The target is S-adenosylmethionine decarboxylase proenzyme from the TACK group.

Target sequence: MRELGRHLILEFFECDPRVLNDMKLLENMLLKAAEKAEVKVVGKAFHKFAPQGVTGIIIVAESHFSIHTWPEYGYAAIDIFTCGNTAKPEKAYEEIEKVLKPKRVSMTEMKRGIIEVAEEIKVVRRA

Starting nanobody, numbered sequentially along its chain: QLQLQESGPGLVKPSETLSLTCTVSGGYINFSVVRLGWIRQPPGKGLEWIGHINAYGDANYNPSLENRVTISVDTSKNQFSLKLSSVTAADTAVYYCARSNHYRRDRVEPPFDYRGQGTLVTVSS

Modelled complex:
Amino acid sequence: MRELGRHLILEFFECDPRVLNDMKLLENMLLKAAEKAEVKVVGKAFHKFAPQGVTGIIIVAESHFSIHTWPEYGYAAIDIFTCGNTAKPEKAYEEIEKVLKPKRVSMTEMKRGIIEVAEEIKVVRRA
Amino acid sequence: QLQLQESGPGLVKPSETLSLTCTVSGGYINFSVVRLGWIRQPPGKGLEWIGHINAYGDANYNPSLENRVTISVDTSKNQFSLKLSSVTAADTAVYYCARSNHYRRDRVEPPFDYRGQGTLVTVSS
């Protein structure tokens, strides 16, 4: 039996507030994380809040990477959701950790799409 | 569901090396945030932290054991191991492998989130 996707739910604590409030930096970080994870980016949306804070998502052919920051707490909530066998979410994690440099991290890993099948079903998606 | 399972010999002769393997299922170990460790409980005593490592080789050991202990990771098998050399009867204990998904820069013993069922290792002639 095989899951359809892996969802990493990340809590980054004690990050630099200036980094967490830099929307362009965070966008470039997520795009590079997708490159390192060997997943194809098919869309993106980023928003900077007043007085501070960024919410961003990139849509990948395998699912999404997202971030929501609270610079006032030095905190970022991050999702790395990948599907299929070829994605390397650990490489996305490494890139994000390198840029945000949190002093404390908590990770929850969930397997998504655990589907019981009597025989193999092959459906190929094109991005 | 993430699970940890210890395996290895239950009986080890004095002066030899105790060797255990932990197999992790239901989750990957190749993230730098993941800490993989060993704890033990000698008969009638409390839990003693042995050490931990991540997939990148960043290891911390209990100072009282560090001269005799090695923890290793094999990410291709989703396994990690314990070797404790030069054992004596004092090393008889229930050994547990453990995992934390928490990263802290201060190198304090991590709060382990997951623990195996434990395996008794007896050191005896």

All structures and binding outcomes described here come from computation, not measurement.

The first mutant carries N30R in CDR1 of the nanobody, where Asn30 rests against Glu90 on a target helix. The mutation is computed to be unfavorable, so the starting design remains the current lead. Arginine beside a glutamate looks attractive on paper, but the mutant yields no reliable pose, and contacts cannot explain the result. The long side chain may simply be hard to accommodate.

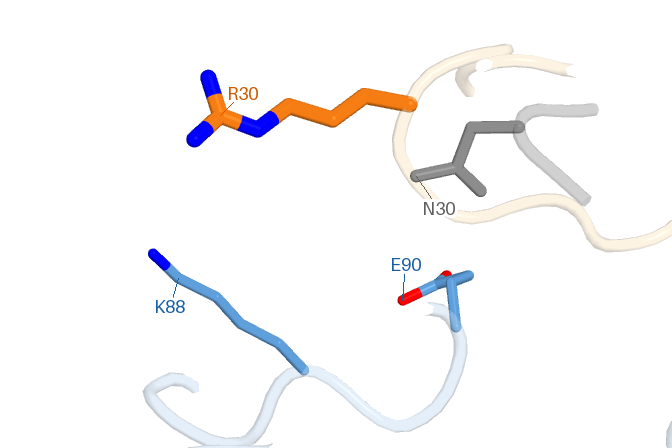
N30R near target Lys88 and Glu90, with the old side chain in gray, the new one in orange and target residues in blue. Only one of the repeated predictions is pictured each time, with dashes for its possible hydrogen bonds; the description keeps to bonds found in a majority of the models.

Y103N alters CDR3, where Tyr103 lies against target Val105 and shares a backbone hydrogen bond with it. The computed effect is neutral, and tyrosine stays. Asn103 gives up the packing but keeps the hydrogen bond, which needs no particular side chain. In this design, the ring appears to add little.

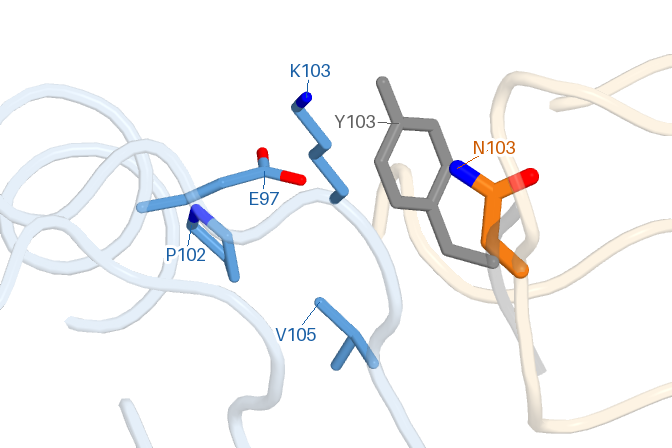
Y103N with target Glu97, Pro102, Lys103 and Val105.

R104D reverses a charge in CDR3. The binder's Arg104 touches a strand residue of the target that happens also to be Arg104. This mutation is computed to be favorable, and the mutant becomes the current lead. Asp104 touches the same arginine, while binder Asn101 loses one of its hydrogen bonds to the backbone of target Met107. No salt bridge is modelled, so the likely benefit is more general: a negative charge replaces a positive one beside a positive partner.

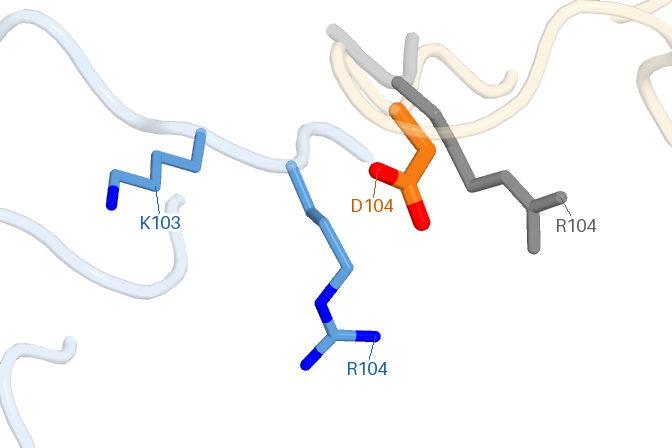
R104D beside the target's Lys103 and Arg104.

V33F enlarges a CDR1 side chain that nestles against target Tyr93, Val105 and Met107, where helix and strand meet. It is computed to be strongly unfavorable and is dropped. No dependable pose emerges, so the explanation is tentative, but a space that suits valine may be too tight for a phenyl ring, even though both are hydrophobic.

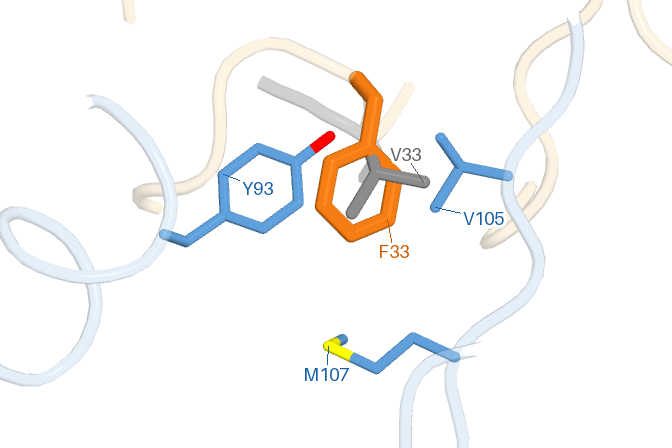
V33F among target Tyr93, Val105 and Met107.

With D104Y, an aromatic residue replaces the CDR3 aspartate that contacts target Arg104. The change is computed to be unfavorable, and the current lead keeps Asp104. Tyr104 still lies against the arginine. Aromatic rings often stack well on arginine, but here that contact seems to be worth less than a complementary charge.

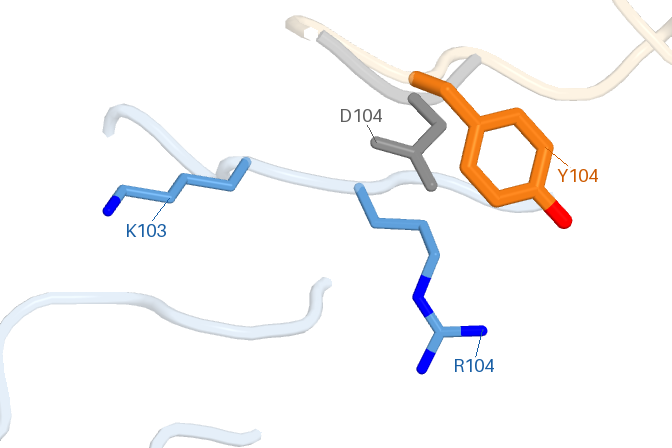
D104Y next to target Lys103 and Arg104.

H102S shortens a CDR3 residue that both touches target Ser106 and hydrogen-bonds to it. Computed to be favorable, it joins R104D in the current lead. Ser102 keeps the contact without the hydrogen bond. Elsewhere, binder Tyr103 now packs against target Glu97 and hydrogen-bonds to it, while binder Phe31 loses touch with target Tyr93. The smaller residue may let the loop settle so that its neighbor reaches the helix, a reminder to look beyond the mutated position.

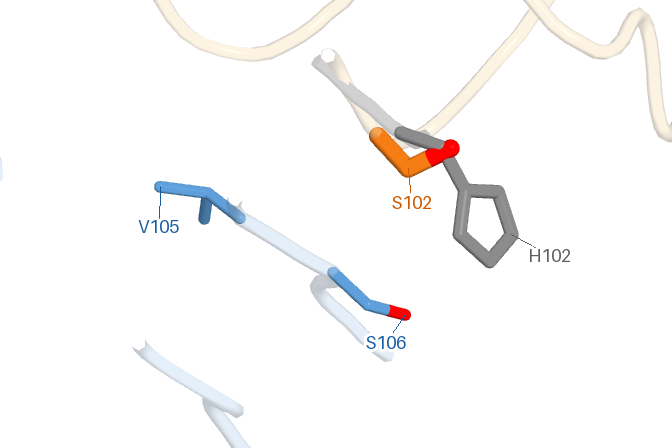
H102S alongside target Val105 and Ser106.

Y103Q replaces the CDR3 tyrosine, which now lies against target Glu97 and Val105 and hydrogen-bonds to both, in the latter case backbone to backbone. The result is computed to be strongly unfavorable, so Tyr103 is retained. Gln103 preserves both hydrogen bonds but packs against neither residue, which points to the ring's surface as the missing ingredient. Y103N was probably tolerated because the ring had not yet engaged Glu97: a position's importance can change with its neighbors.

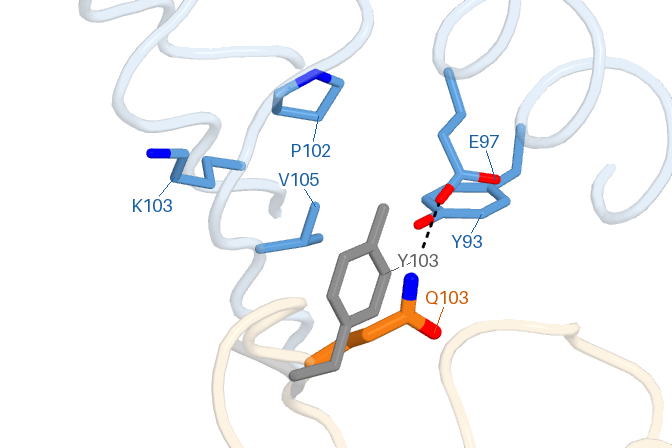
Y103Q with nearby target residues, including Tyr93, Glu97 and Val105.

In CDR2, Y56R exchanges a tyrosine that leans on target Glu94 and forms a hydrogen bond with it. The exchange is computed to be favorable, and the current lead now carries Y56R, H102S and R104D. Arg56 forms salt bridges with Glu94 and Glu97. These glutamates sit about one helical turn apart, and a long, positively charged side chain that reaches both plausibly suits them better than a neutral hydroxyl.

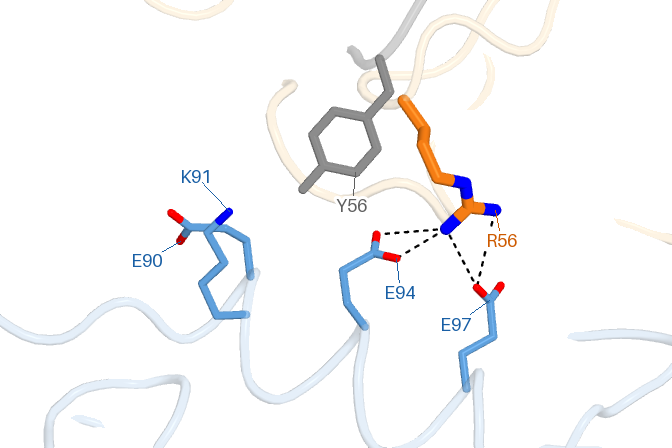
Y56R facing target Glu90, Lys91, Glu94 and Glu97.

D104L puts a hydrophobic side chain in place of the CDR3 aspartate beside target Arg104. This is computed to be highly unfavorable and is not kept. Leu104 still meets the arginine, but binder Arg105 loses its hydrogen bond to the backbone of target Pro102. Arginine, tyrosine, leucine and aspartate all make contact from this position, so aspartate's advantage probably lies in its charge. Leucine may also disturb the adjoining part of the loop.

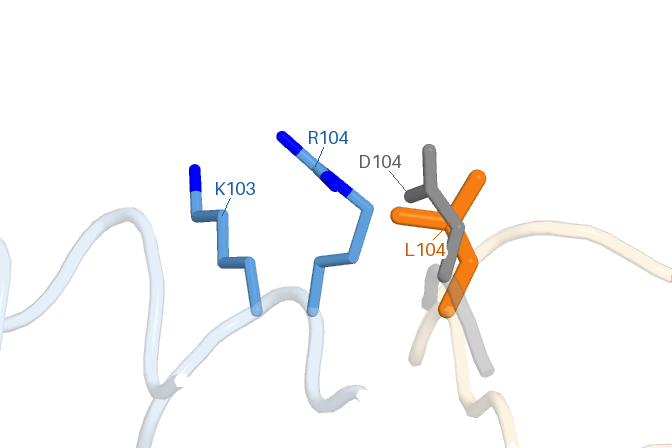
D104L close to target Lys103 and Arg104.

Y28E introduces an acid in CDR1, where Tyr28 rests on target Arg6. It is computed to make little difference, leaving the current lead unchanged. Glu28 only grazes target Arg6 and Glu109. Any attraction to the arginine may be offset by the lost ring contact or by the nearby glutamate, so an opposite charge does not guarantee a gain.

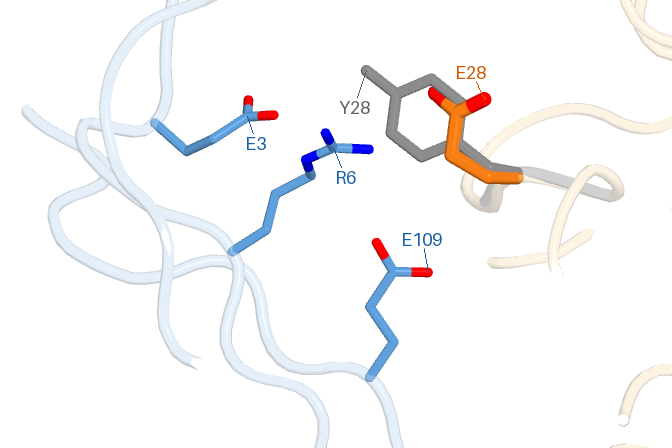
Y28E with target Glu3, Arg6 and Glu109.

N30S trims the CDR1 asparagine that touches target Glu90. The mutation is computed to be neutral and is not carried forward. Ser30 maintains the contact and adds a hydrogen bond to Glu90. Such a bond may bring little net benefit, since both partners could otherwise bond to water.

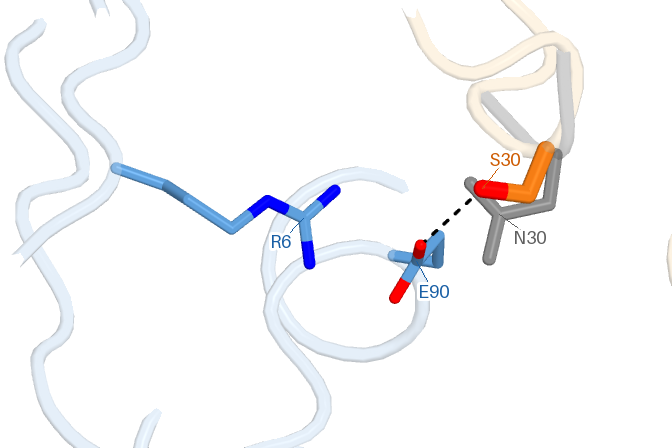
N30S near target Arg6 and Glu90.

F31K places a charged, flexible side chain in CDR1, where the current lead's Phe31 is surrounded by target Arg6, Leu8, Pro89, Glu90 and Met107. The computed outcome is strongly unfavorable, and Phe31 stays. Lys31 makes only a hydrogen bond from its backbone to Arg6, and the interface rearranges. Binder Tyr28, Asn30 and Val33 lose contact with target Arg6, Glu90 and Val105, respectively, while binder Val33, Arg56 and Tyr103 gain packing against Glu90, Glu94 and Met107. The phenyl ring appears to anchor CDR1 in a partly hydrophobic site that is ill suited to lysine.

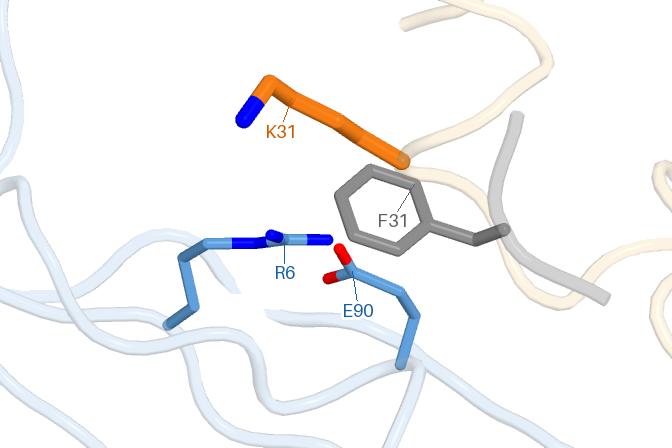
F31K with target Arg6 and Glu90, the old binder superimposed on the new pose.

V33K brings lysine to the CDR1 position where valine contacts target Tyr93, Val105 and Met107. It is computed to be very unfavorable, and the current lead stands. Lys33 keeps the Tyr93 contact and forms a salt bridge with target Glu97, but leaves Val105 and Met107. Binder Phe31 trades target Arg6 and Leu8 for Tyr93, and binder Asn30 parts from Glu90. The salt bridge apparently cannot repay the disrupted packing. Together with V33F, this suggests that the site needs a residue both compact and nonpolar.

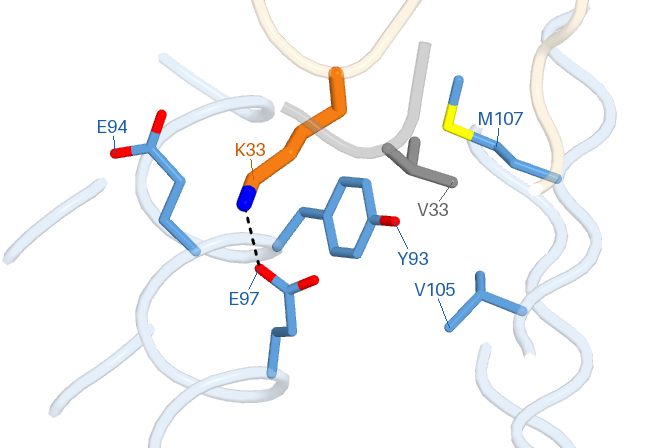
V33K amid target Tyr93, Glu94, Glu97, Val105 and Met107.

N30A removes the amide from the CDR1 residue lying against target Glu90. The effect is computed to be negligible, and asparagine remains. Ala30 makes only glancing contact with the glutamate. Since asparagine, serine and alanine fare alike while arginine fares worse, modest size seems to matter more here than any specific interaction.

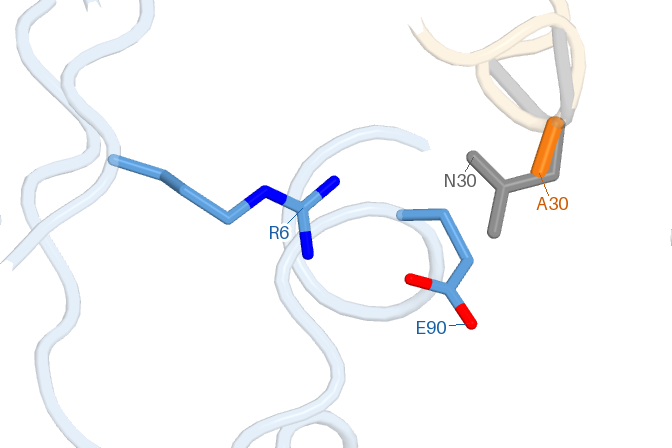
N30A beside target Arg6 and Glu90.

R105N changes a CDR3 arginine that hydrogen-bonds to the backbone of target Pro102, lies along target Lys103 and pairs with that lysine backbone to backbone. The mutation is computed to be neutral, so the current lead keeps Arg105. Asn105 loses the Pro102 bond but retains both interactions with Lys103. The backbone pairing may therefore be what counts most at this position.

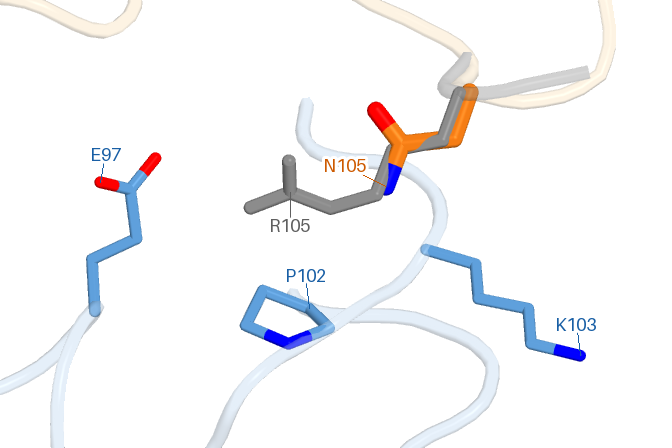
R105N with target Glu97, Pro102 and Lys103.

Y103V substitutes a small, branched side chain for the CDR3 tyrosine that spans target Glu97 and Val105. Computed to be strongly unfavorable, it is set aside. Val103 keeps the backbone bond to Val105 but loses the packing against both residues and the hydrogen bond to Glu97. A new hydrogen bond from binder Asn30 to target Glu90 does not compensate. As with glutamine, the likely problem is that valine cannot cover the surface that the ring occupies once Ser102 is present.

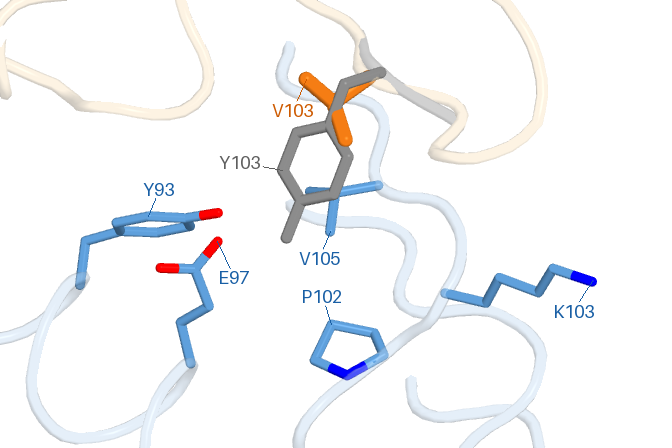
Y103V and surrounding target residues, among them Tyr93, Glu97 and Val105.

G27M adds a side chain to a CDR1 glycine that has no persistent contact with the target. The computed result is essentially unchanged, and the mutation is not adopted. Met27 finds no lasting partner either, presumably because the position lies outside the binding surface.

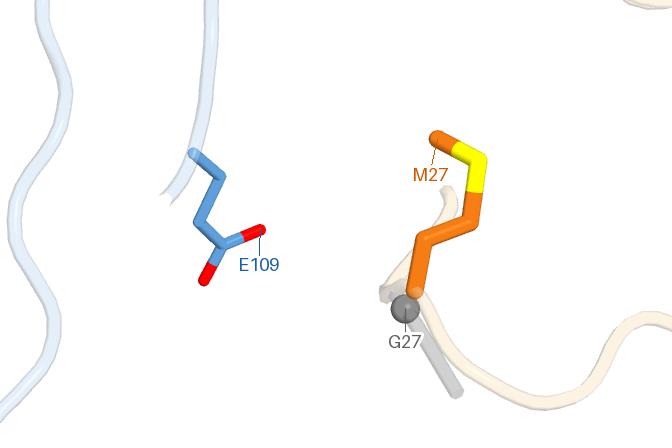
G27M shown with target Glu109.

N101V replaces a CDR3 asparagine that sits against target Met107 and shares a backbone hydrogen bond with it. The replacement is computed to be unfavorable, so Asn101 stays. Val101 makes the same contacts, which leaves the result unexplained. Valine's branching close to the backbone might suit the loop's shape less well.

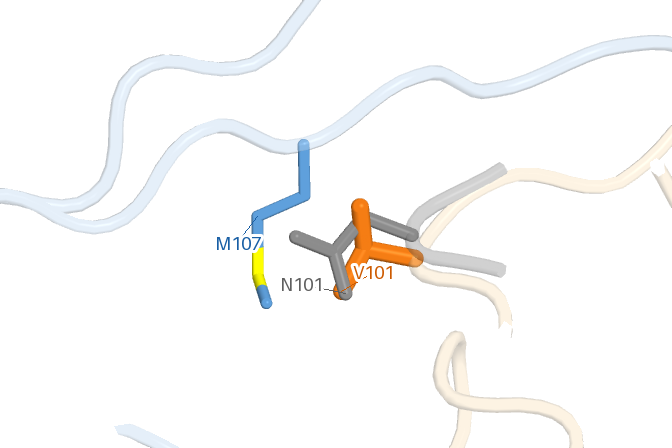
N101V next to target Met107.

The best design overall combines Y56R, H102S and R104D. Together they are computed to be strongly favorable relative to the starting nanobody, and the interface is predicted with confidence.

Final sequence: QLQLQESGPGLVKPSETLSLTCTVSGGYINFSVVRLGWIRQPPGKGLEWIGHINARGDANYNPSLENRVTISVDTSKNQFSLKLSSVTAADTAVYYCARSNSYDRDRVEPPFDYRGQGTLVTVSS

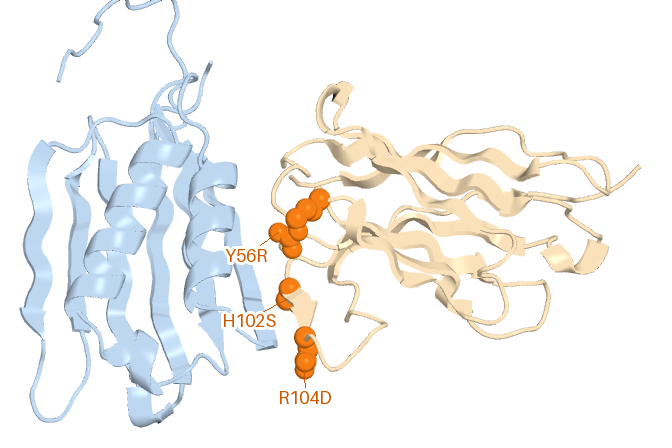
The final complex, with the target in pale blue, the binder in pale orange and the side chains changed by Y56R, H102S and R104D as orange spheres.

Against this target, the predictions favor a binder whose CDR3 runs alongside a strand, with the backbones of binder residues 101, 103 and 105 bonded to target Met107, Val105 and Lys103. Well-fitted side chains appear to secure that arrangement. In CDR1, these are the aromatic Phe31, near target Leu8, Pro89 and Met107, and the compact, nonpolar Val33, against target Tyr93, Val105 and Met107. In CDR3, the preference is for a small serine at 102 beside a tyrosine at 103 that reaches target Glu97, and for asparagine over valine at 101.

The predictions also favor complementary charge at two binder positions: arginine at 56, facing target Glu94 and Glu97, and aspartate at 104, facing target Arg104. Binder positions 27, 28 and 105 tolerate the substitutions tried, and position 30 accepts small residues. The changes to avoid are lysine at 31 or 33, a bulky ring at 33, arginine at 30, a positive or hydrophobic residue at 104, and loss of the ring at 103 once it engages the helix. In these models, a hydrogen bond or salt bridge does not make up for lost packing at positions 31, 33 and 103.